The target is a Colicin D immunity protein domain-containing protein from Mycobacterium: MFREDASVERMTAKYQELISRFINRGISAPEFQSLYVTVFKDDGDQVSGAEFKILDRLFADVDDYTADPELRETAGGLDDEQLRTCAREAYRKLYES

The starting antibody Fv, numbered sequentially along each chain: VH: QVQLQESGPGLVKPSETLSLTCTVSGFSVDANYIHWVRQAPGKGLEWLGVINGGGSTEYNTPFTSRLTISVDTSKNQFSLKLSSVTAADTAVYYCARARGGPFDHWGQGTLVTVSS VL: EIVLTQSPDFQSVTPKEKVTITCRASQSVEDYLHWYQQKPDQSPKLLIKHANELQSGIPSRFSGSGSGTDFTLTINSLEAEDAATYYCQQSELRPWTFGQGTKLEIK

Predicted structure:
Amino acid sequence: MFREDASVERMTAKYQELISRFINRGISAPEFQSLYVTVFKDDGDQVSGAEFKILDRLFADVDDYTADPELRETAGGLDDEQLRTCAREAYRKLYES
Amino acid sequence: QVQLQESGPGLVKPSETLSLTCTVSGFSVDANYIHWVRQAPGKGLEWLGVINGGGSTEYNTPFTSRLTISVDTSKNQFSLKLSSVTAADTAVYYCARARGGPFDHWGQGTLVTVSS
Amino acid sequence: EIVLTQSPDFQSVTPKEKVTITCRASQSVEDYLHWYQQKPDQSPKLLIKHANELQSGIPSRFSGSGSGTDFTLTINSLEAEDAATYYCQQSELRPWTFGQGTKLEIK
Repeated sequence: MFREDASVERMTAKYQELISRFINRGISAPEFQSLYVTVFKDDGDQVSGAEFKILDRLFADVDDYTADPELRETAGGLDDEQLRTCAREAYRKLYES
Repeated sequence: QVQLQESGPGLVKPSETLSLTCTVSGFSVDANYIHWVRQAPGKGLEWLGVINGGGSTEYNTPFTSRLTISVDTSKNQFSLKLSSVTAADTAVYYCARARGGPFDHWGQGTLVTVSS
Repeated sequence: EIVLTQSPDFQSVTPKEKVTITCRASQSVEDYLHWYQQKPDQSPKLLIKHANELQSGIPSRFSGSGSGTDFTLTINSLEAEDAATYYCQQSELRPWTFGQGTKLEIK
């Protein structure tokens, strides 16, 4: 009962364009947060492994993103550029050799 | 706000089944991984296993024959059952949420004593 | 499975001093190494994630460093409230594992 390598590709393929659009400033950080959470919550192809660790870590960063500077000062969290740095690192690990 | 709370009997007889519930709020059960961790009195922390909202589980090797972790998404509840308990299973039992690796939220823990 | 070995097992310390606790992994965990504080009768509390990232709400006297197999938690200018047991935990490879703990007491 072993999962095929294709399972990993189905999972990771769901995020590539979304992450790329954010790092290239094609969508805003609040838009990225909303869309990433939706894709991650609805992902029926999640399989444990190295790739999932990267997506899960980015999900934690997305959840830590706080658009409102006053809330961020009080509760902590990432700003737009910190989140973009996280997204860029995830993209490099997932899609660049 | 993210909250987790364990509940269940504090005393279980040897050879019986330990049964606990973790009630969660402040996050979607469907998108999260809930882990169970225990701590025997005066001892360290031991990872038991994990479940996601879809019911997929993974158990630590010593527990694979005795441990069942399950989820009821309609009630925002996770359950742990550990069969054939002995005094060695006396511990505080925690449920915890992991995001990106670390456990960022823990329940208060519930002590389960295995005794005649 | 990955074994995490902490040093020391316990240490009695004077307030205001610098405290260093180490965690050595039996194989590389990259930066998937996290630190927790646990006070008596309380749940563990996340201090440091991914080796060196301070968790929101944790005092800046706590810091972490390392990667791969050798990691350090540092408490600069120890306070009385820092008396607790400290654990490292790895999330690189399942089963996830914890160090055996380091107990700090105040002299």

All structures and binding outcomes here are computed estimates, and none has been measured.

Would you expect heavy R97G with light S56R to loosen this binder's hold on the target? Yes, the predicted hold is far looser. Heavy R97 only grazes target D63, while light S56 hydrogen-bonds to the backbone of target A75. With both replaced, the antibody has no reliable placement, and neither swap can be singled out. The starting sequence remains the template, the best design so far on which each new one is built.

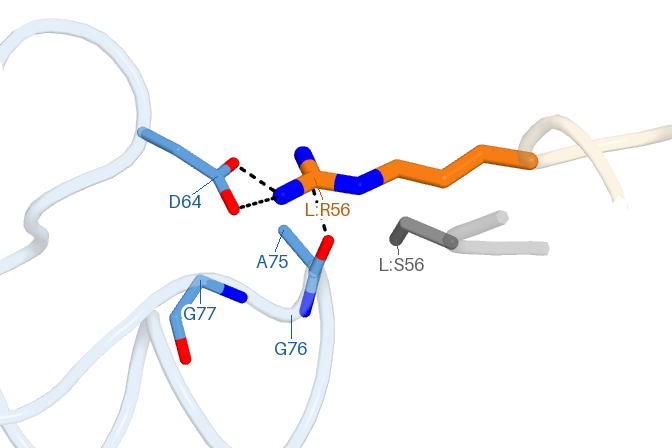
Light S56R near target D64, A75, G76 and G77, with the old side chain gray, the new one orange and the target's residues blue. In every panel, a dashed line is a polar contact in that particular model; the text counts only contacts that most of the models share.

Does heavy P102R with light S56N reduce affinity for the target? No, predicted affinity increases. In CDR-L2, light N56 trades serine's bond to target A75 for a hydrogen bond to target D64 and a snug fit against target G76, perhaps because the amide reaches farther. Heavy R102 brushes target A60, where proline made no lasting contact. Both swaps enter the template.

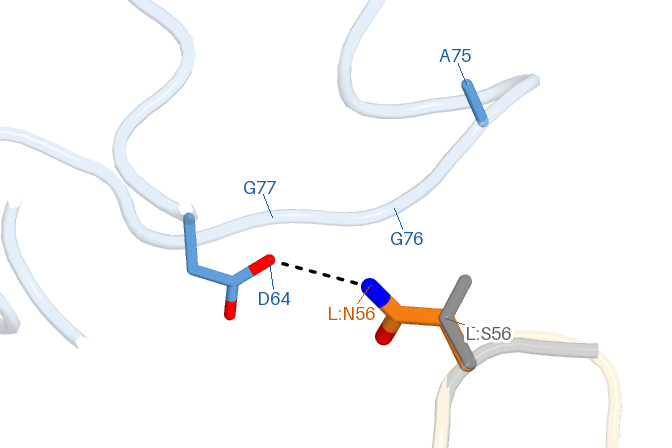
Light S56N beside target D64, A75, G76 and G77.

Give me a call on heavy D30S with heavy R99K: keep, cut, or indifferent? Cut; modelled binding worsens sharply. Heavy D30 only skims target K41, but heavy R99, in CDR-H3, lies against target F59 and A60 and forms a salt bridge with target D63. Lysine keeps the charge but lacks arginine's broad, flat tip. That may matter, though this design has no dependable pose and either swap could be responsible.

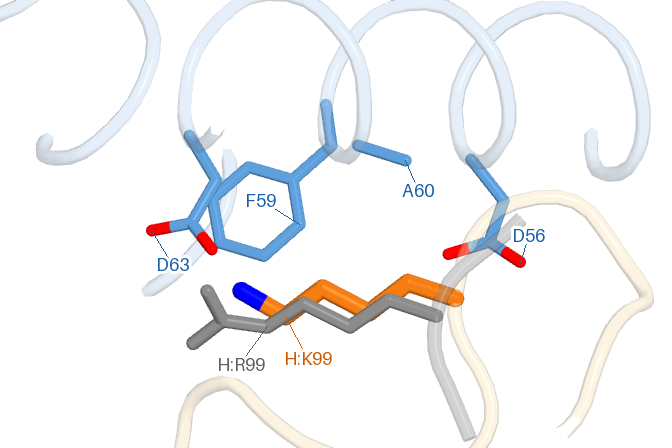
Heavy R99K with target D56, F59, A60 and D63.

True or false: light Y32N with light S91N makes this a weaker binder? True, it is predicted to be much weaker. Light Y32, in CDR-L1, rests against target K53, which light S91 just reaches. A short asparagine probably cannot cover a lysine's carbon chain as a ring can, but the swaps come together and leave no trustworthy complex to inspect.

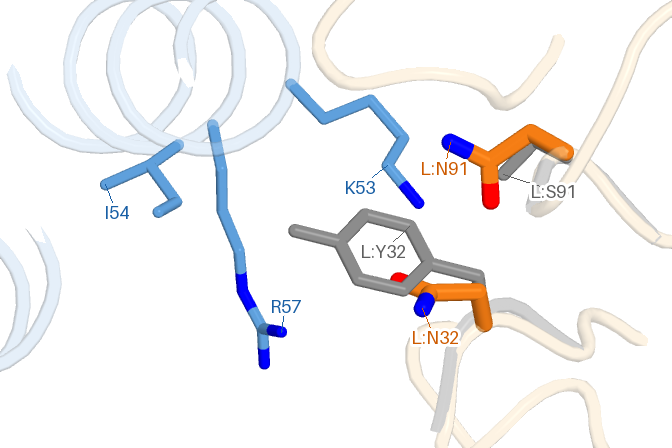
Light Y32N and S91N laid onto the template's pose, near target K53, I54 and R57.

Can I order heavy R99F with light N56S without worrying about losing binding? No, binding is expected to drop steeply. Phenylalanine might lie against target F59 and A60 as heavy R99 does, but it has no charge for target D63. Serine, meanwhile, removes the amide with which light N56 meets target D64 and G76. Either change could hurt, and the new contacts remain uncertain.

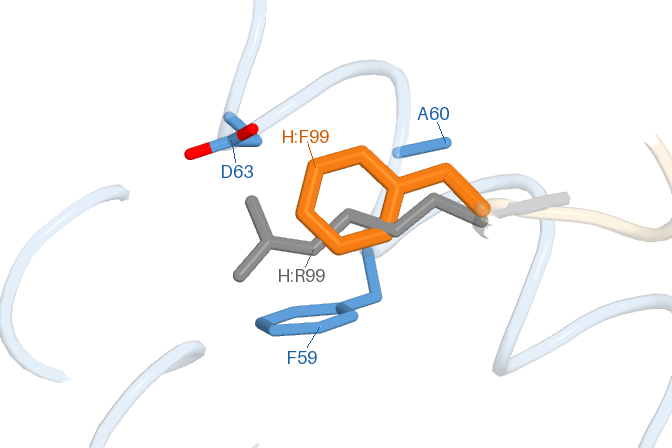
Heavy R99F overlaid on the template's pose, beside target F59, A60 and D63.

What do you predict heavy D30S with light N56S does to target engagement? Computed engagement is far weaker, with no settled pose. The design gives up light N56, which meets target D64 and G76, and the glancing contact of heavy D30 with target K41. An aspartate can attract a lysine without close packing, so heavy D30 may contribute more than that faint touch suggests.

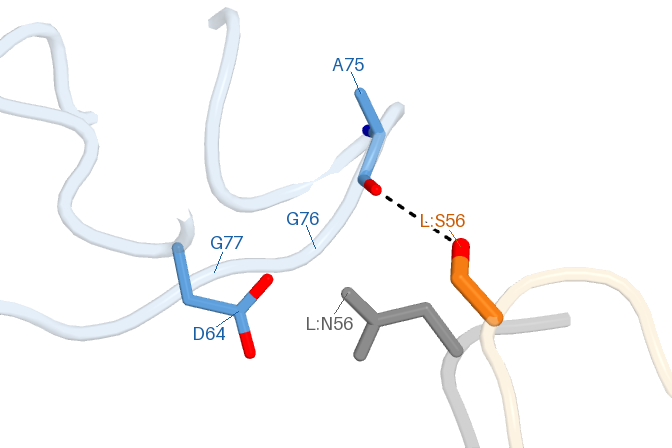
Light N56S near target D64, A75, G76 and G77.

Would you expect heavy G100N to loosen the hold? Yes, the modelled hold loosens greatly, and this swap acts alone. Heavy G100, in CDR-H3, hydrogen-bonds through its backbone to D56 on a target helix. Asparagine has the same backbone atoms, yet the design finds no convincing placement. A likely reading is that the loop needs glycine's small size or unusual flexibility to approach the helix so closely.

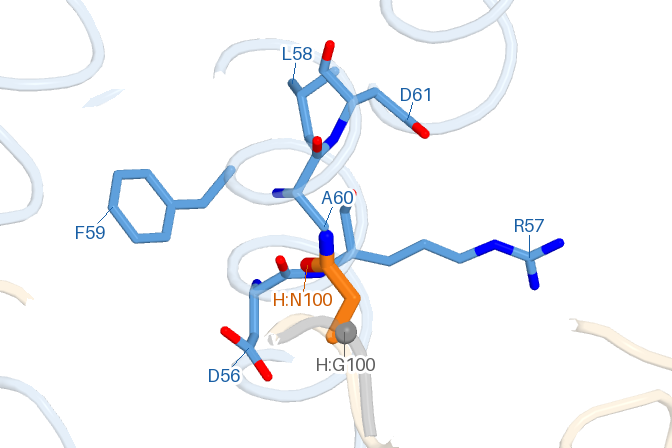
Heavy G100N laid onto the template's pose, alongside target D56 through D61.

Does light R94F reduce the binder's affinity? No, computed affinity rises, and light F94 joins the template. The contacts do not explain this, since neither arginine nor phenylalanine at this CDR-L3 position touches the target consistently. Removing a positive charge or changing the loop's preferred shape might help indirectly, but both ideas are conjecture.

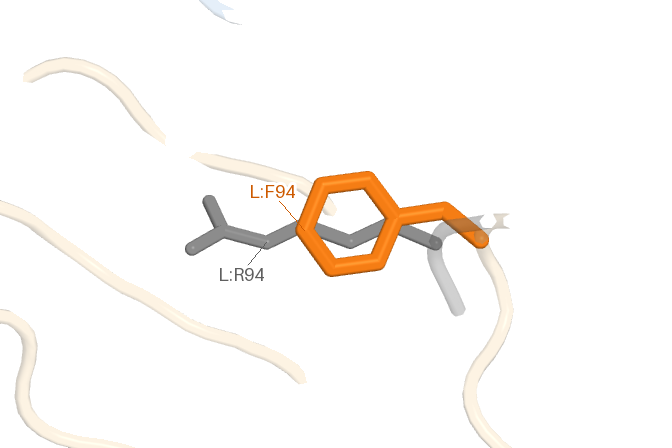
Light R94F, with no target residue close enough to be drawn.

What is your call on light Y32E: keep, cut, or indifferent? Cut; predicted binding is far worse. In the template, light Y32 lies against both K53 and R57 of the target. Glutamate gains a salt bridge with target R57 but loses that packing, and elsewhere light N56 comes away from target G76. A complementary charge seems a poor trade for an aromatic face against these long side chains.

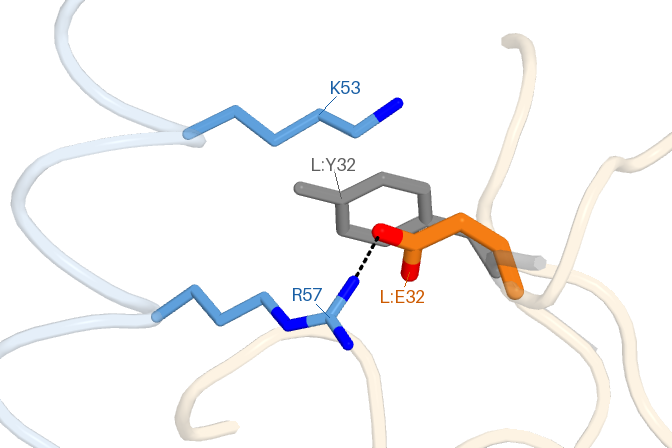
Light Y32E with target K53 and R57.

True or false: light Y32M weakens the binder? True, and by a large predicted margin. Methionine is hydrophobic and fairly long, but it is flexible and lacks the flat ring that light Y32 presents to target K53 and R57. No reliable pose emerges, which suggests that hydrophobicity alone is not enough here.

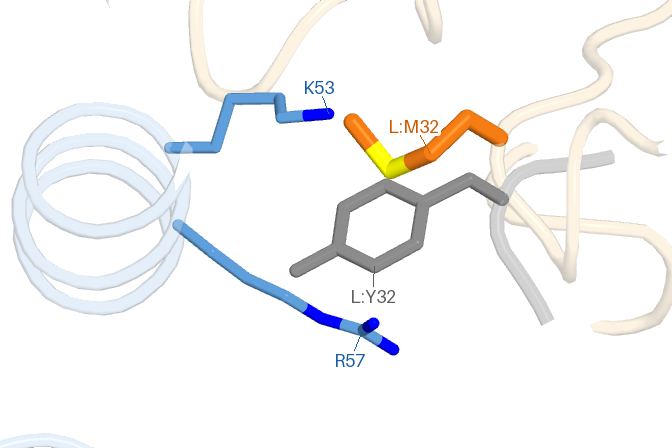
Light Y32M beside target K53 and R57.

Can I safely order heavy Y33V with heavy G100Y? No, expect a large loss of binding. Heavy Y33, in CDR-H1, sits against target F52, and valine offers less reach and no ring. Tyrosine at heavy 100 adds bulk where the backbone meets target D56. Crowding would fit the result for heavy G100N, but the complex is too uncertain to confirm it or to divide the blame.

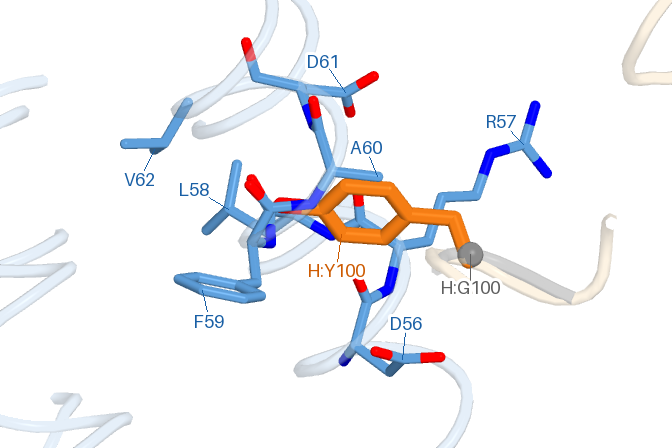
Heavy G100Y overlaid on the template's pose, alongside target D56 through V62.

How do you predict heavy R99L with light N56S changes target engagement? Modelled engagement becomes much weaker. Heavy L99 nestles against target F59, A60 and D63 but cannot keep arginine's salt bridge. Heavy R97 now pairs with target D63 instead, while heavy D104 brings an unfavorable negative charge near that same residue. Light S56 loses asparagine's hydrogen bond and merely skims target D64 and A75 through G77. The replacement contacts apparently fall well short of what is lost.

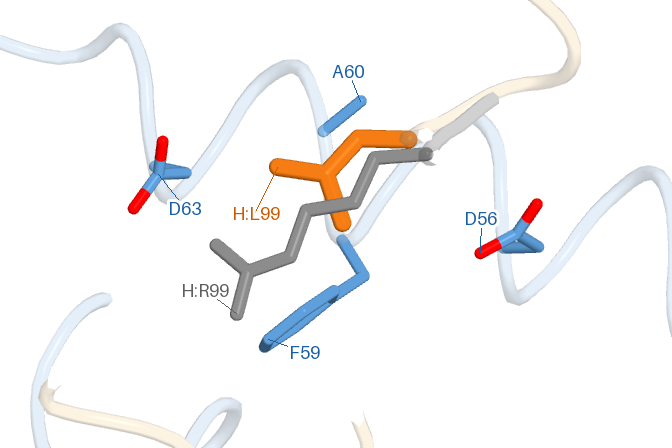
Heavy R99L with target D56, F59, A60 and D63.

Would you expect light E53K with light S91R to loosen the hold? Yes, the predicted hold is far looser, with no clear pose. Light E53 forms a salt bridge with target R57, and lysine reverses its charge. Arginine adds bulk and positive charge where light S91 grazes target K53. Repulsion from this basic patch is plausible for either swap, though neither is tested alone.

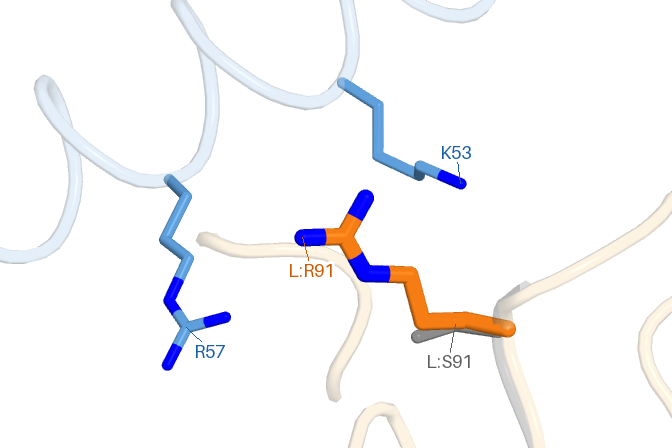
Light S91R laid onto the template's pose, near target K53 and R57.

Does light N56S on its own reduce affinity? Yes, predicted affinity decreases. Serine returns to the backbone of target A75, giving up the hydrogen bond to target D64 and the packing against target G76. This isolates the benefit of asparagine. The drop is milder than when heavy R99L accompanies it on the same template, so that swap appears to carry its own cost. Heavy D30S may too, although its pairing used an earlier template.

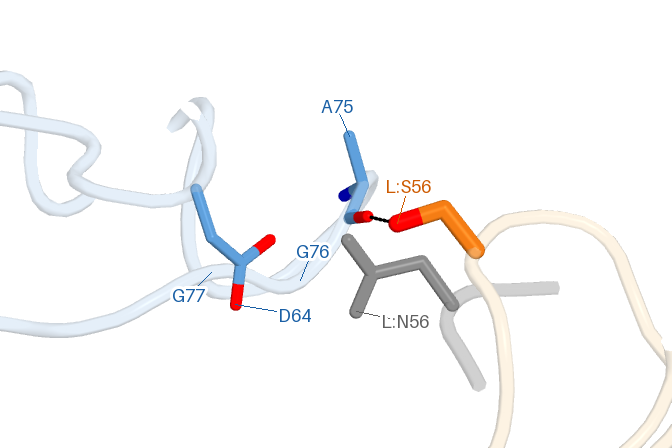
Light N56S with target D64, A75, G76 and G77.

Give me a call on light Y32Q: keep, cut, or indifferent? Cut; computed binding worsens greatly, and the antibody has no dependable placement. Glutamine can form hydrogen bonds, but it offers target K53 and R57 no broad surface to rest on. As with glutamate and methionine, the missing ring is the simplest inference.

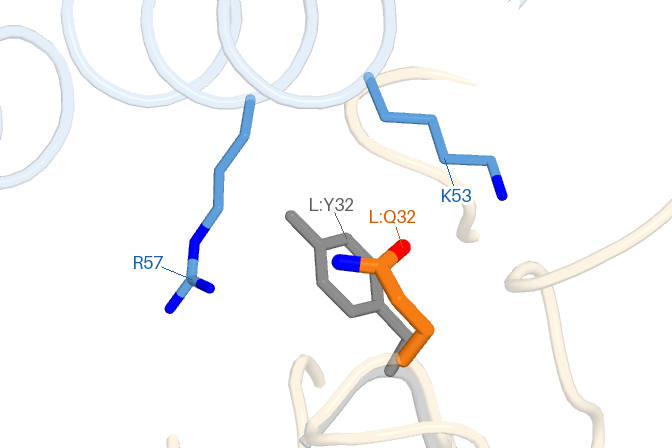
Light Y32Q near target K53 and R57.

The best design overall carries heavy P102R, light S56N and light R94F, and is predicted to bind far better than the start: VH: QVQLQESGPGLVKPSETLSLTCTVSGFSVDANYIHWVRQAPGKGLEWLGVINGGGSTEYNTPFTSRLTISVDTSKNQFSLKLSSVTAADTAVYYCARARGGRFDHWGQGTLVTVSS VL: EIVLTQSPDFQSVTPKEKVTITCRASQSVEDYLHWYQQKPDQSPKLLIKHANELQNGIPSRFSGSGSGTDFTLTINSLEAEDAATYYCQQSELFPWTFGQGTKLEIK

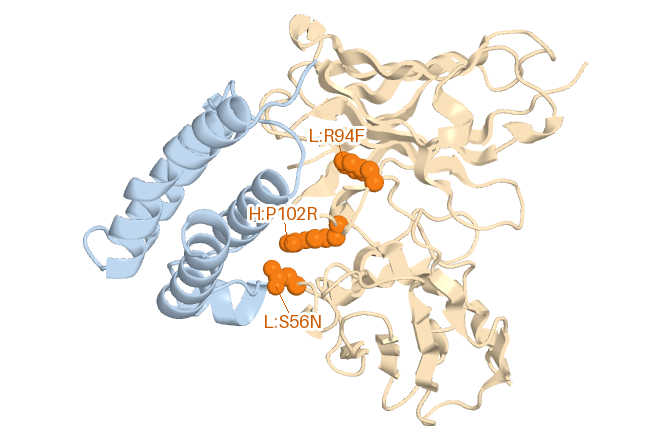
The whole final complex, with the target pale blue, the binder pale orange and the side chains that differ from the start as orange spheres.

So what does this target want from a binder? Around its basic helical residues K53 and R57, the predictions favor acidic side chains together with rings. Light D31 and E53 pair with target R57, light E92 pairs with target K53, light H50 leans on target R57, and light Y32 lies against both. Avoid trading that tyrosine for a nonaromatic residue, even an acidic one, and be wary of adding positive charge nearby.

At the target's acidic residues, the predictions favor positive or polar partners. Heavy R99 bridges to target D63 while resting on target F59, and light K49, in the framework, bridges to target D64. Asparagine is preferred to serine at light 56, where it reaches target D64 and G76. Keep glycine at heavy 100, whose backbone meets target D56, and avoid bulk there.

On less direct evidence, the predictions also favor leaving CDR-H1 alone, with heavy Y33 against target F52 and heavy D30 and A31 beside target K41. Heavy R102 comes along without a test of its own, while light F94 improves predicted binding without any steady contact with the target.